# Nanobody substitutions against a TumE family protein

The target is a toxin-antitoxin system TumE family protein from Thiothrix lacustris.

Target sequence: MAYNTMMKAKKLLDSKHAFDDGAIQQLVIWDLPKPVFGSQHHYKYSLYYGKNGERIVGYDNERGKGDHKHIHGQEYPYTFSGLDVLVRDFLDDVKRVKHER

Starting nanobody, numbered sequentially along the chain: QVQLVEYGGGSVQAGGYLRLSCVASGSTSNIFIMGWYRQAPGKERELVASIIRDGYTDYADSVKGRFTISRDNAKNTVYLQMNSLKPEDTAVYYCAALGSGPFSITYWGQGTQVTVSS

Folding the sequences together gives this model.
Amino acid sequence: MAYNTMMKAKKLLDSKHAFDDGAIQQLVIWDLPKPVFGSQHHYKYSLYYGKNGERIVGYDNERGKGDHKHIHGQEYPYTFSGLDVLVRDFLDDVKRVKHER
Amino acid sequence: QVQLVEYGGGSVQAGGYLRLSCVASGSTSNIFIMGWYRQAPGKERELVASIIRDGYTDYADSVKGRFTISRDNAKNTVYLQMNSLKPEDTAVYYCAALGSGPFSITYWGQGTQVTVSS
Repeated sequence: MAYNTMMKAKKLLDSKHAFDDGAIQQLVIWDLPKPVFGSQHHYKYSLYYGKNGERIVGYDNERGKGDHKHIHGQEYPYTFSGLDVLVRDFLDDVKRVKHER
Repeated sequence: QVQLVEYGGGSVQAGGYLRLSCVASGSTSNIFIMGWYRQAPGKERELVASIIRDGYTDYADSVKGRFTISRDNAKNTVYLQMNSLKPEDTAVYYCAALGSGPFSITYWGQGTQVTVSS
């Protein structure tokens, strides 16, 4: 039966940007044929902002943990409300940490 | 419902250029990601380039530096500028659009043929 063999994970975005101050921002988004374990939706994502190998802001739903975020090493649950809200929330956190000292 | 119509495909000599465009119509207010995929005979469909509403982009390694994706959100249109074309770029190019909701589906255009001859 070809029905199940036609459904595959599809990459939607893998965008990486290096800033002049050495920070890295990377947005990775995949559309999956089945929901990620622990999430109520069918996207797998990893949004990262960090410097010198240290993650400062992160949003991901990997490793069976469901949707969650990381700010300065602290982990928080996150409520997924769509990809545009996800990216907005991530970029807002990045802006906030960039203005911190 | 979203309908996608591709324009700009055709035949060109190696080293040439083409510009594809894709116009979305229908219920377009929630389109978050637009992009181009391609499929050559006997191969799987692959992502060529994508762009989100915020302007972040992705490119396949094989097209980096030669192809540029851009988007006009007001016109619900995505473009693919293809420079320095090679015979291995020959494929059917499909426009795709994805909404922002947690259960959105991908909408596909019918595809446009790009043929690059040596």

All structures and binding outcomes here are computed, not measured.

## Candidate 1

S104->G removes a CDR3 side chain from a residue whose backbone hydrogen-bonds to target H42. The candidate is predicted to bind more weakly than the starting design, which remains the current lead. G104 bonds to target Y43 instead, and binder S100 and G101 lose backbone hydrogen bonds. Glycine may leave the loop too flexible.

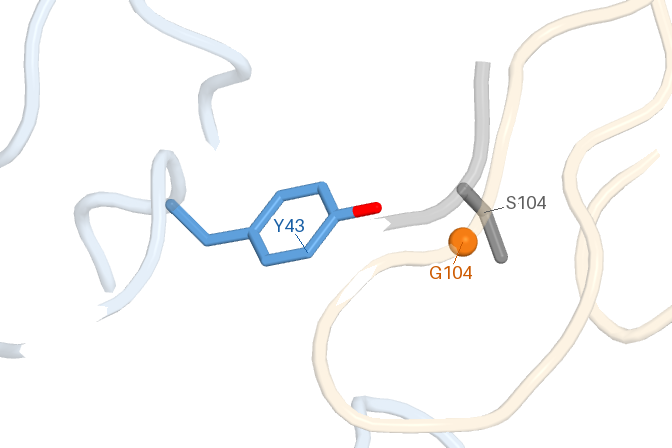
S104->G near target Y43, with the old side chain gray, the new one orange and target residues blue. Throughout, dashed lines are the polar contacts of just the one model drawn; a bond that most other predictions lack is treated as absent in the text.

## Candidate 2

S50->Q + D54->N + S100->R alters two loops. In CDR2, S50 hydrogen-bonds to the backbone of target L12 and D54 grazes target V87 and L91, while CDR3's S100 contacts target L83 and D84. The calculation strongly disfavors the combination. The nanobody shifts, the new residues make only glancing contacts, and framework Y37 and E44 lose their hold on target K8, K10 and K11. Crowding is plausible, but no single substitution can be blamed.

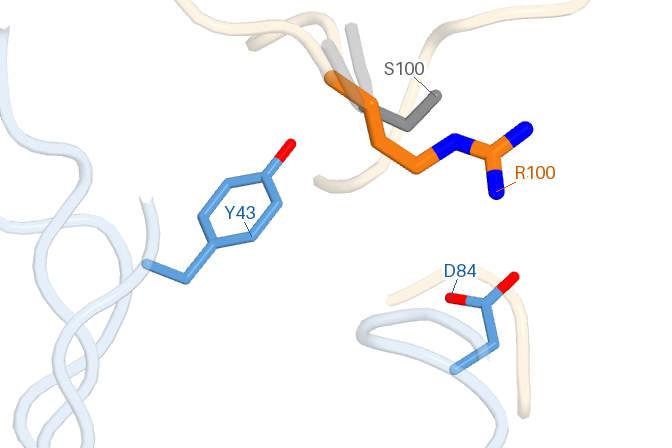
S100->R near target Y43 and D84, with the earlier binder laid onto the new pose.

## Candidate 3

Y56->Q replaces a CDR2 ring that packs against target L27 and L91 and hydrogen-bonds to Q25. Binding is predicted to be far weaker, and the model finds no reliable placement for the nanobody. Polar glutamine is probably a poor cover for the two leucines.

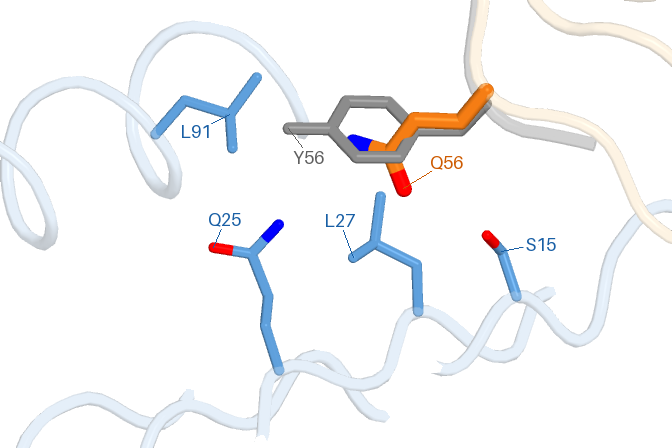
Y56->Q laid onto the earlier pose, beside target S15, Q25, L27 and L91.

## Candidate 4

P102->K changes a CDR3 proline resting on target F80. Predicted binding is about the same, so the current lead stays. Lysine keeps that contact and also reaches target Q40, suggesting that proline's rigidity is dispensable here.

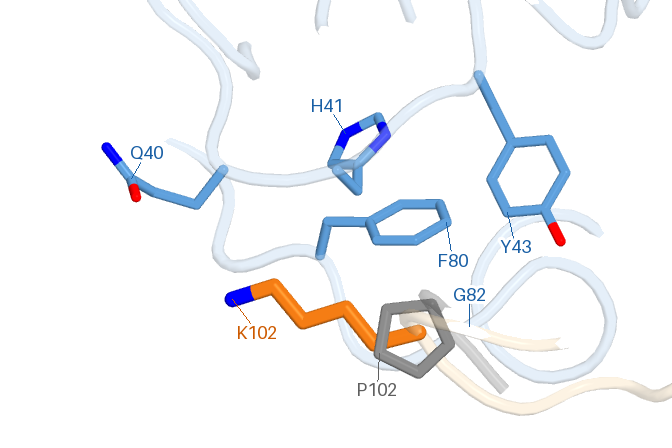
P102->K among target Q40, H41, Y43, F80 and G82.

## Candidate 5

I52->W enlarges a CDR2 residue packed against target L13 and V87. This is predicted to impair binding severely, and no dependable complex emerges. Tryptophan is also hydrophobic, so the likely problem is its bulk.

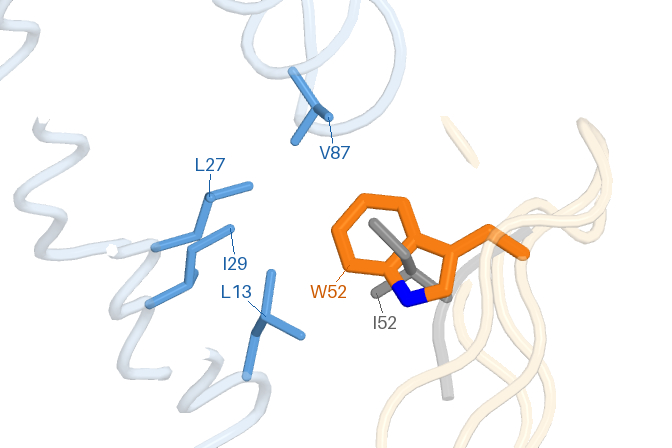
I52->W beside target L13, L27, I29 and V87.

## Candidate 6

F32->I + R53->V + Y56->N changes CDR1's F32, which lies against target L83, D84 and V87, along with R53, which forms a salt bridge to target D84, and Y56 on the target's leucine pair. The candidate is heavily disfavored by the calculation, and its binding position is uncertain. A polar residue at 56 could suffice to explain this, as in candidate 3, but the three effects cannot be separated.

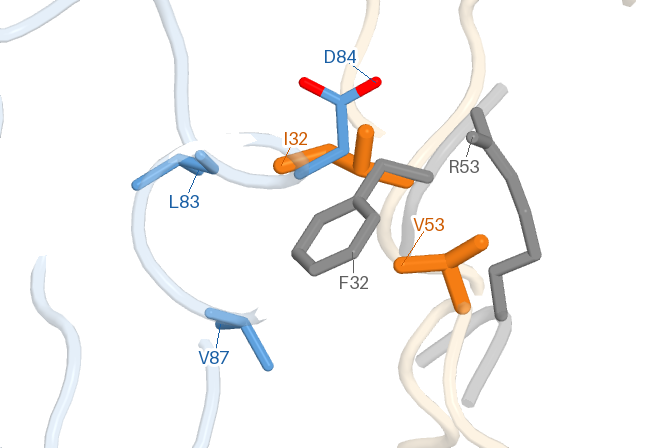
F32->I + R53->V laid onto the earlier pose, near target L83, D84 and V87.

## Candidate 7

F32->P + Y56->R + S100->D replaces both of those aromatic residues and the serine beside target L83 and D84. Much weaker binding is predicted, again without a trustworthy pose. Lost hydrophobic packing and repulsion between binder D100 and target D84 are possible causes, neither tested alone here.

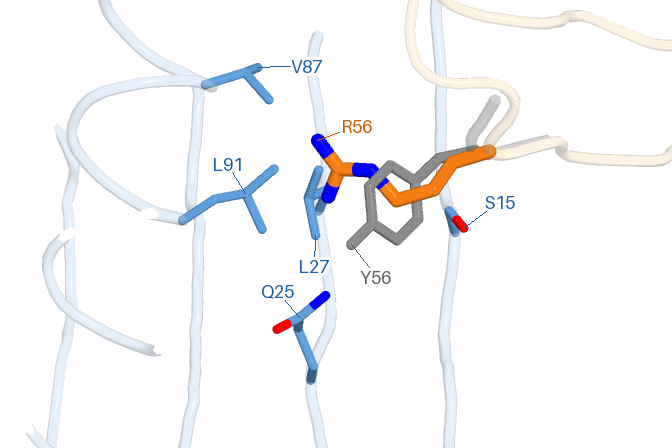
Y56->R laid onto the earlier pose, among target S15, Q25, L27, V87 and L91.

## Candidate 8

G101->P alters a CDR3 glycine whose backbone hydrogen-bonds to target Y43. The calculation disfavors it by a wide margin and cannot settle on a complex. Proline lacks a backbone NH and restricts backbone angles, so it may prevent the turn that glycine allows.

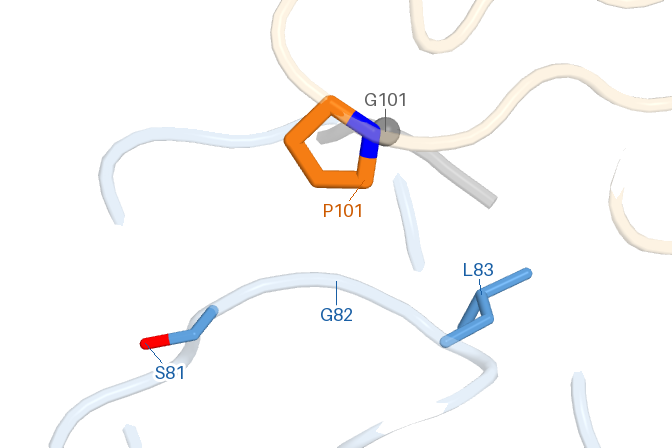
G101->P near target S81, G82 and L83.

## Candidate 9

T57->H changes a CDR2 residue that bonds through its backbone to target S15. The substitution is predicted to impair binding and is dropped. Histidine keeps the same bond, so the contacts offer no clear explanation.

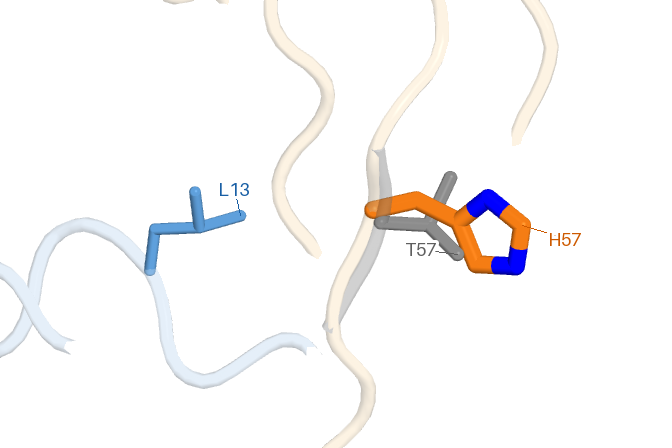
T57->H near target L13.

## Candidate 10

S104->A trims the serine whose backbone bonds to target H42. The calculation shows no real preference, and serine is kept. Like glycine, alanine bonds to target Y43 instead, while binder G101 and P102 now meet target D84 and S81. The hydroxyl appears optional, though a small side chain may steady the loop better than none.

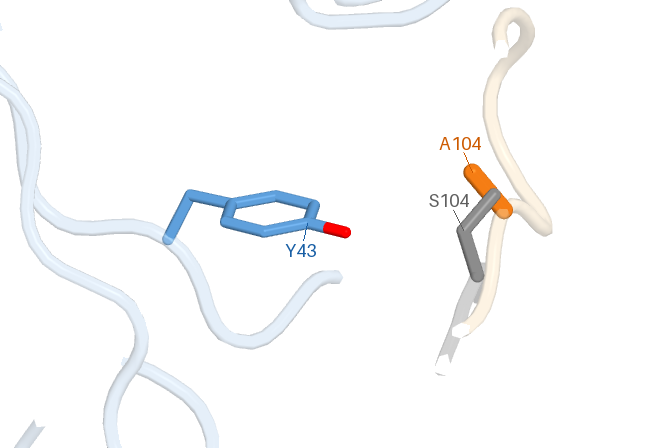
S104->A beside target Y43.

## Candidate 11

F32->K puts a charge in place of the ring lying on target L83, D84 and V87. The candidate is predicted to bind far more weakly, with no credible docking arrangement. Although lysine could in principle pair with target D84, this helix patch seems to need a broad nonpolar partner.

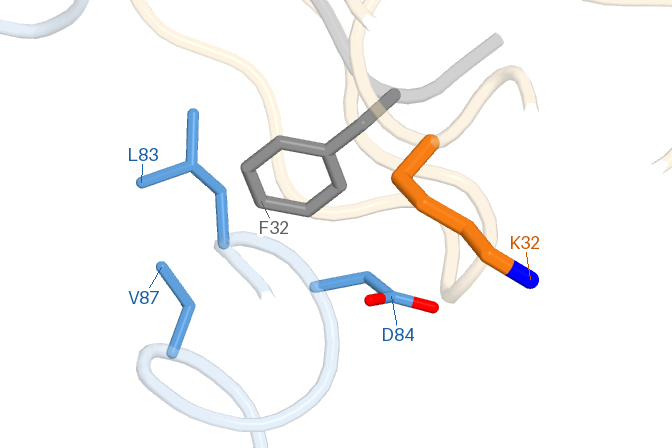
F32->K beside target L83, D84 and V87.

## Candidate 12

L98->V shortens a CDR3 side chain touching target L12 and Y43. It is predicted to bind more tightly and becomes the current lead. Valine retains only the L12 contact. Nearby, binder P102 gains target S81 and S104 bonds to target Y43, while S100 and G101 lose backbone bonds. The loop may settle more comfortably, although similar shifts occur without benefit in other candidates.

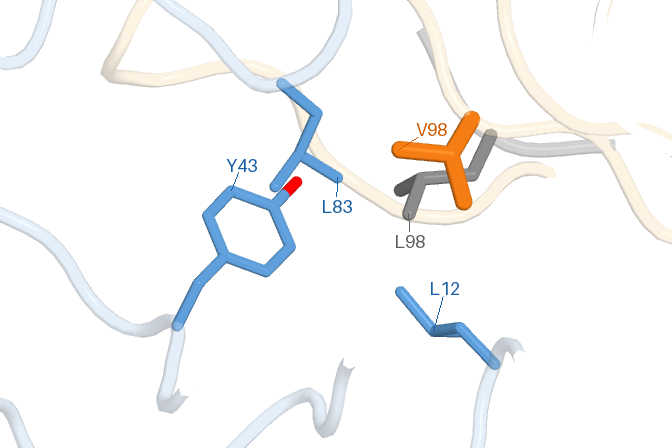
L98->V among target L12, Y43 and L83.

## Candidate 13

D58->N neutralizes a CDR2 aspartate that forms a salt bridge with target K11, packs against L13 and D14, and hydrogen-bonds to the D14 backbone. The result is strongly disfavored by the calculation. Asparagine keeps the packing but loses both polar interactions, which together probably account for the drop.

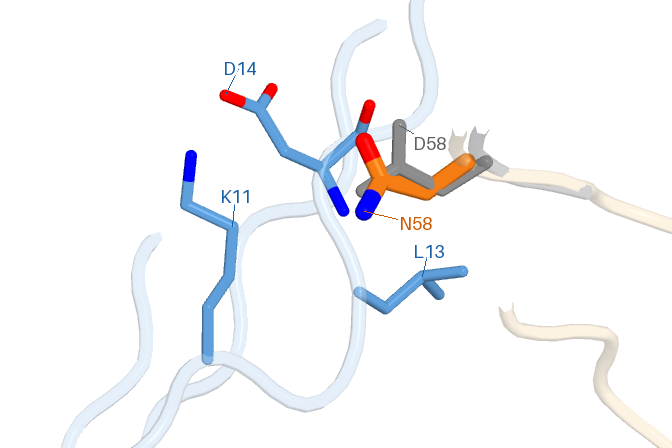
D58->N beside target K11, L13 and D14.

## Candidate 14

V98->R lengthens the residue resting on target L12. Predicted binding barely changes, so valine stays. Arginine still touches L12 and adds a salt bridge to target D31, but framework Y37 and L47 lose contacts with target K11. These gains and losses may cancel.

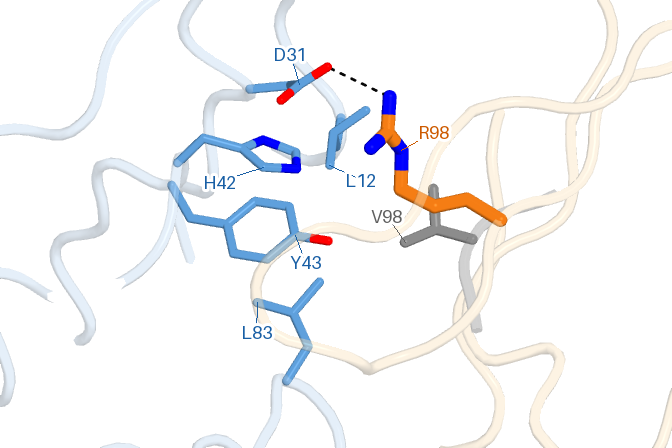
V98->R among target L12, D31, H42, Y43 and L83.

## Candidate 15

D54->E extends a CDR2 side chain that only brushes target V87 and L91. The calculation favors it, and it joins V98 in the current lead. Glutamate remains just as peripheral, and binder Y56 loses its contact with target L27, so the contacts do not explain the gain.

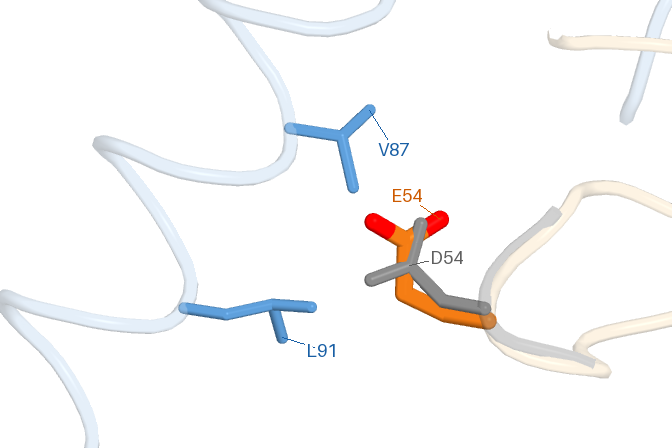
D54->E near target V87 and L91.

## Candidate 16

R53->A removes an arginine that, in the current lead, makes only faint contact with target D84. Binding is predicted to be essentially unchanged, and arginine is retained. Alanine has no lasting target contact, while binder E54 now packs against target L91. The original salt bridge appears unnecessary in this background.

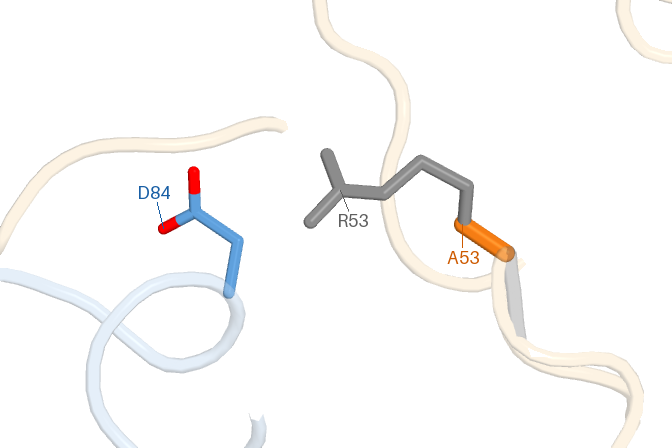
R53->A near target D84.

## Candidate 17

Y56->I + D58->S + F103->R is made where Y56 contacts target Q25 and L91, D58 engages target K11, L13 and D14, and CDR3's F103 has no consistent target partner. The combination is predicted to improve binding and becomes the current lead. I56 gives up the Q25 hydrogen bond but covers both target L27 and L91. S58 loses the salt bridge yet, unlike asparagine, keeps the bond to the target D14 backbone, and it also touches S15. R103 makes no stable target contact. Nonpolar packing and the preserved hydrogen bond may explain the result, but no substitution can be credited individually.

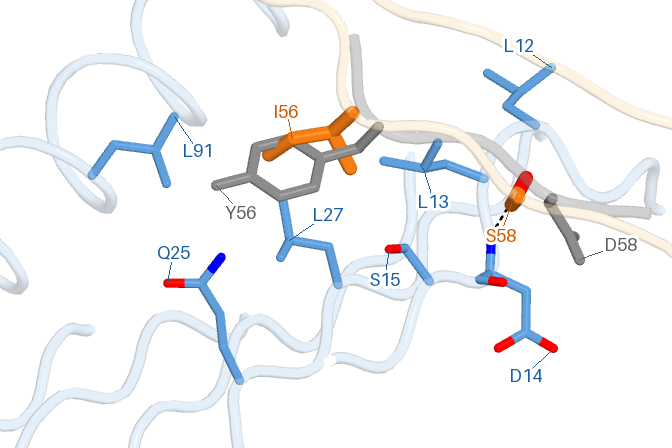
Y56->I + D58->S beside target L12 through S15, Q25, L27 and L91.

## The resulting design

The best design overall carries L98->V + D54->E + Y56->I + D58->S + F103->R. It has a confidently modelled interface and is predicted to bind far more tightly than the starting nanobody.

Final sequence: QVQLVEYGGGSVQAGGYLRLSCVASGSTSNIFIMGWYRQAPGKERELVASIIREGITSYADSVKGRFTISRDNAKNTVYLQMNSLKPEDTAVYYCAAVGSGPRSITYWGQGTQVTVSS

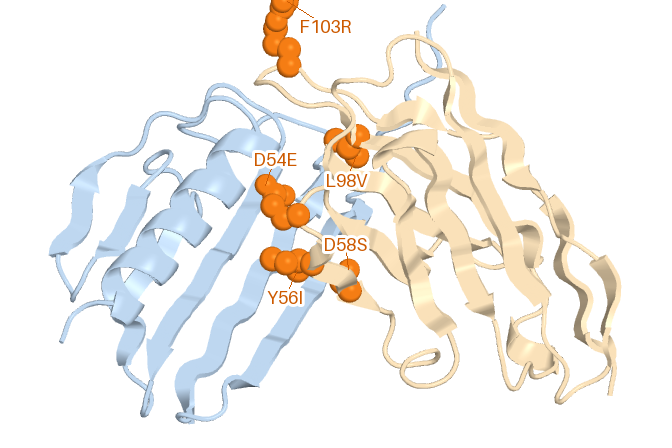
The final complex, with the target pale blue, the binder pale orange and side chains that differ from the start as orange spheres.

## What the predictions favor

The predictions favor nonpolar side chains of suitable size on the target's hydrophobic patches: binder F32 on target L83 and V87, I52 on L13, and isoleucine or tyrosine at 56 on L27 and L91. At binder 98, against target L12, valine is preferred to leucine, and arginine does about as well as valine.

The target strand from K10 to S15 supplies hydrogen bonds to binder Y37, S50, T57, S58 and T106, with E44 pairing with target K8 nearby. Binder position 58 appears to need a side chain that bonds to the target D14 backbone, while its charge can be lost, at least alongside I56 and R103. In CDR3, glycine at 101 and serine or alanine at 104 suit the backbone contacts with target D84 and Y43. Binder positions 53 and 102 tolerate the substitutions tried singly, and glutamate is favored over aspartate at 54 for unclear reasons.

The calculations argue against lysine at binder 32, tryptophan at 52, strongly polar replacements at 56, histidine at 57, asparagine at 58, proline at 101 and glycine at 104.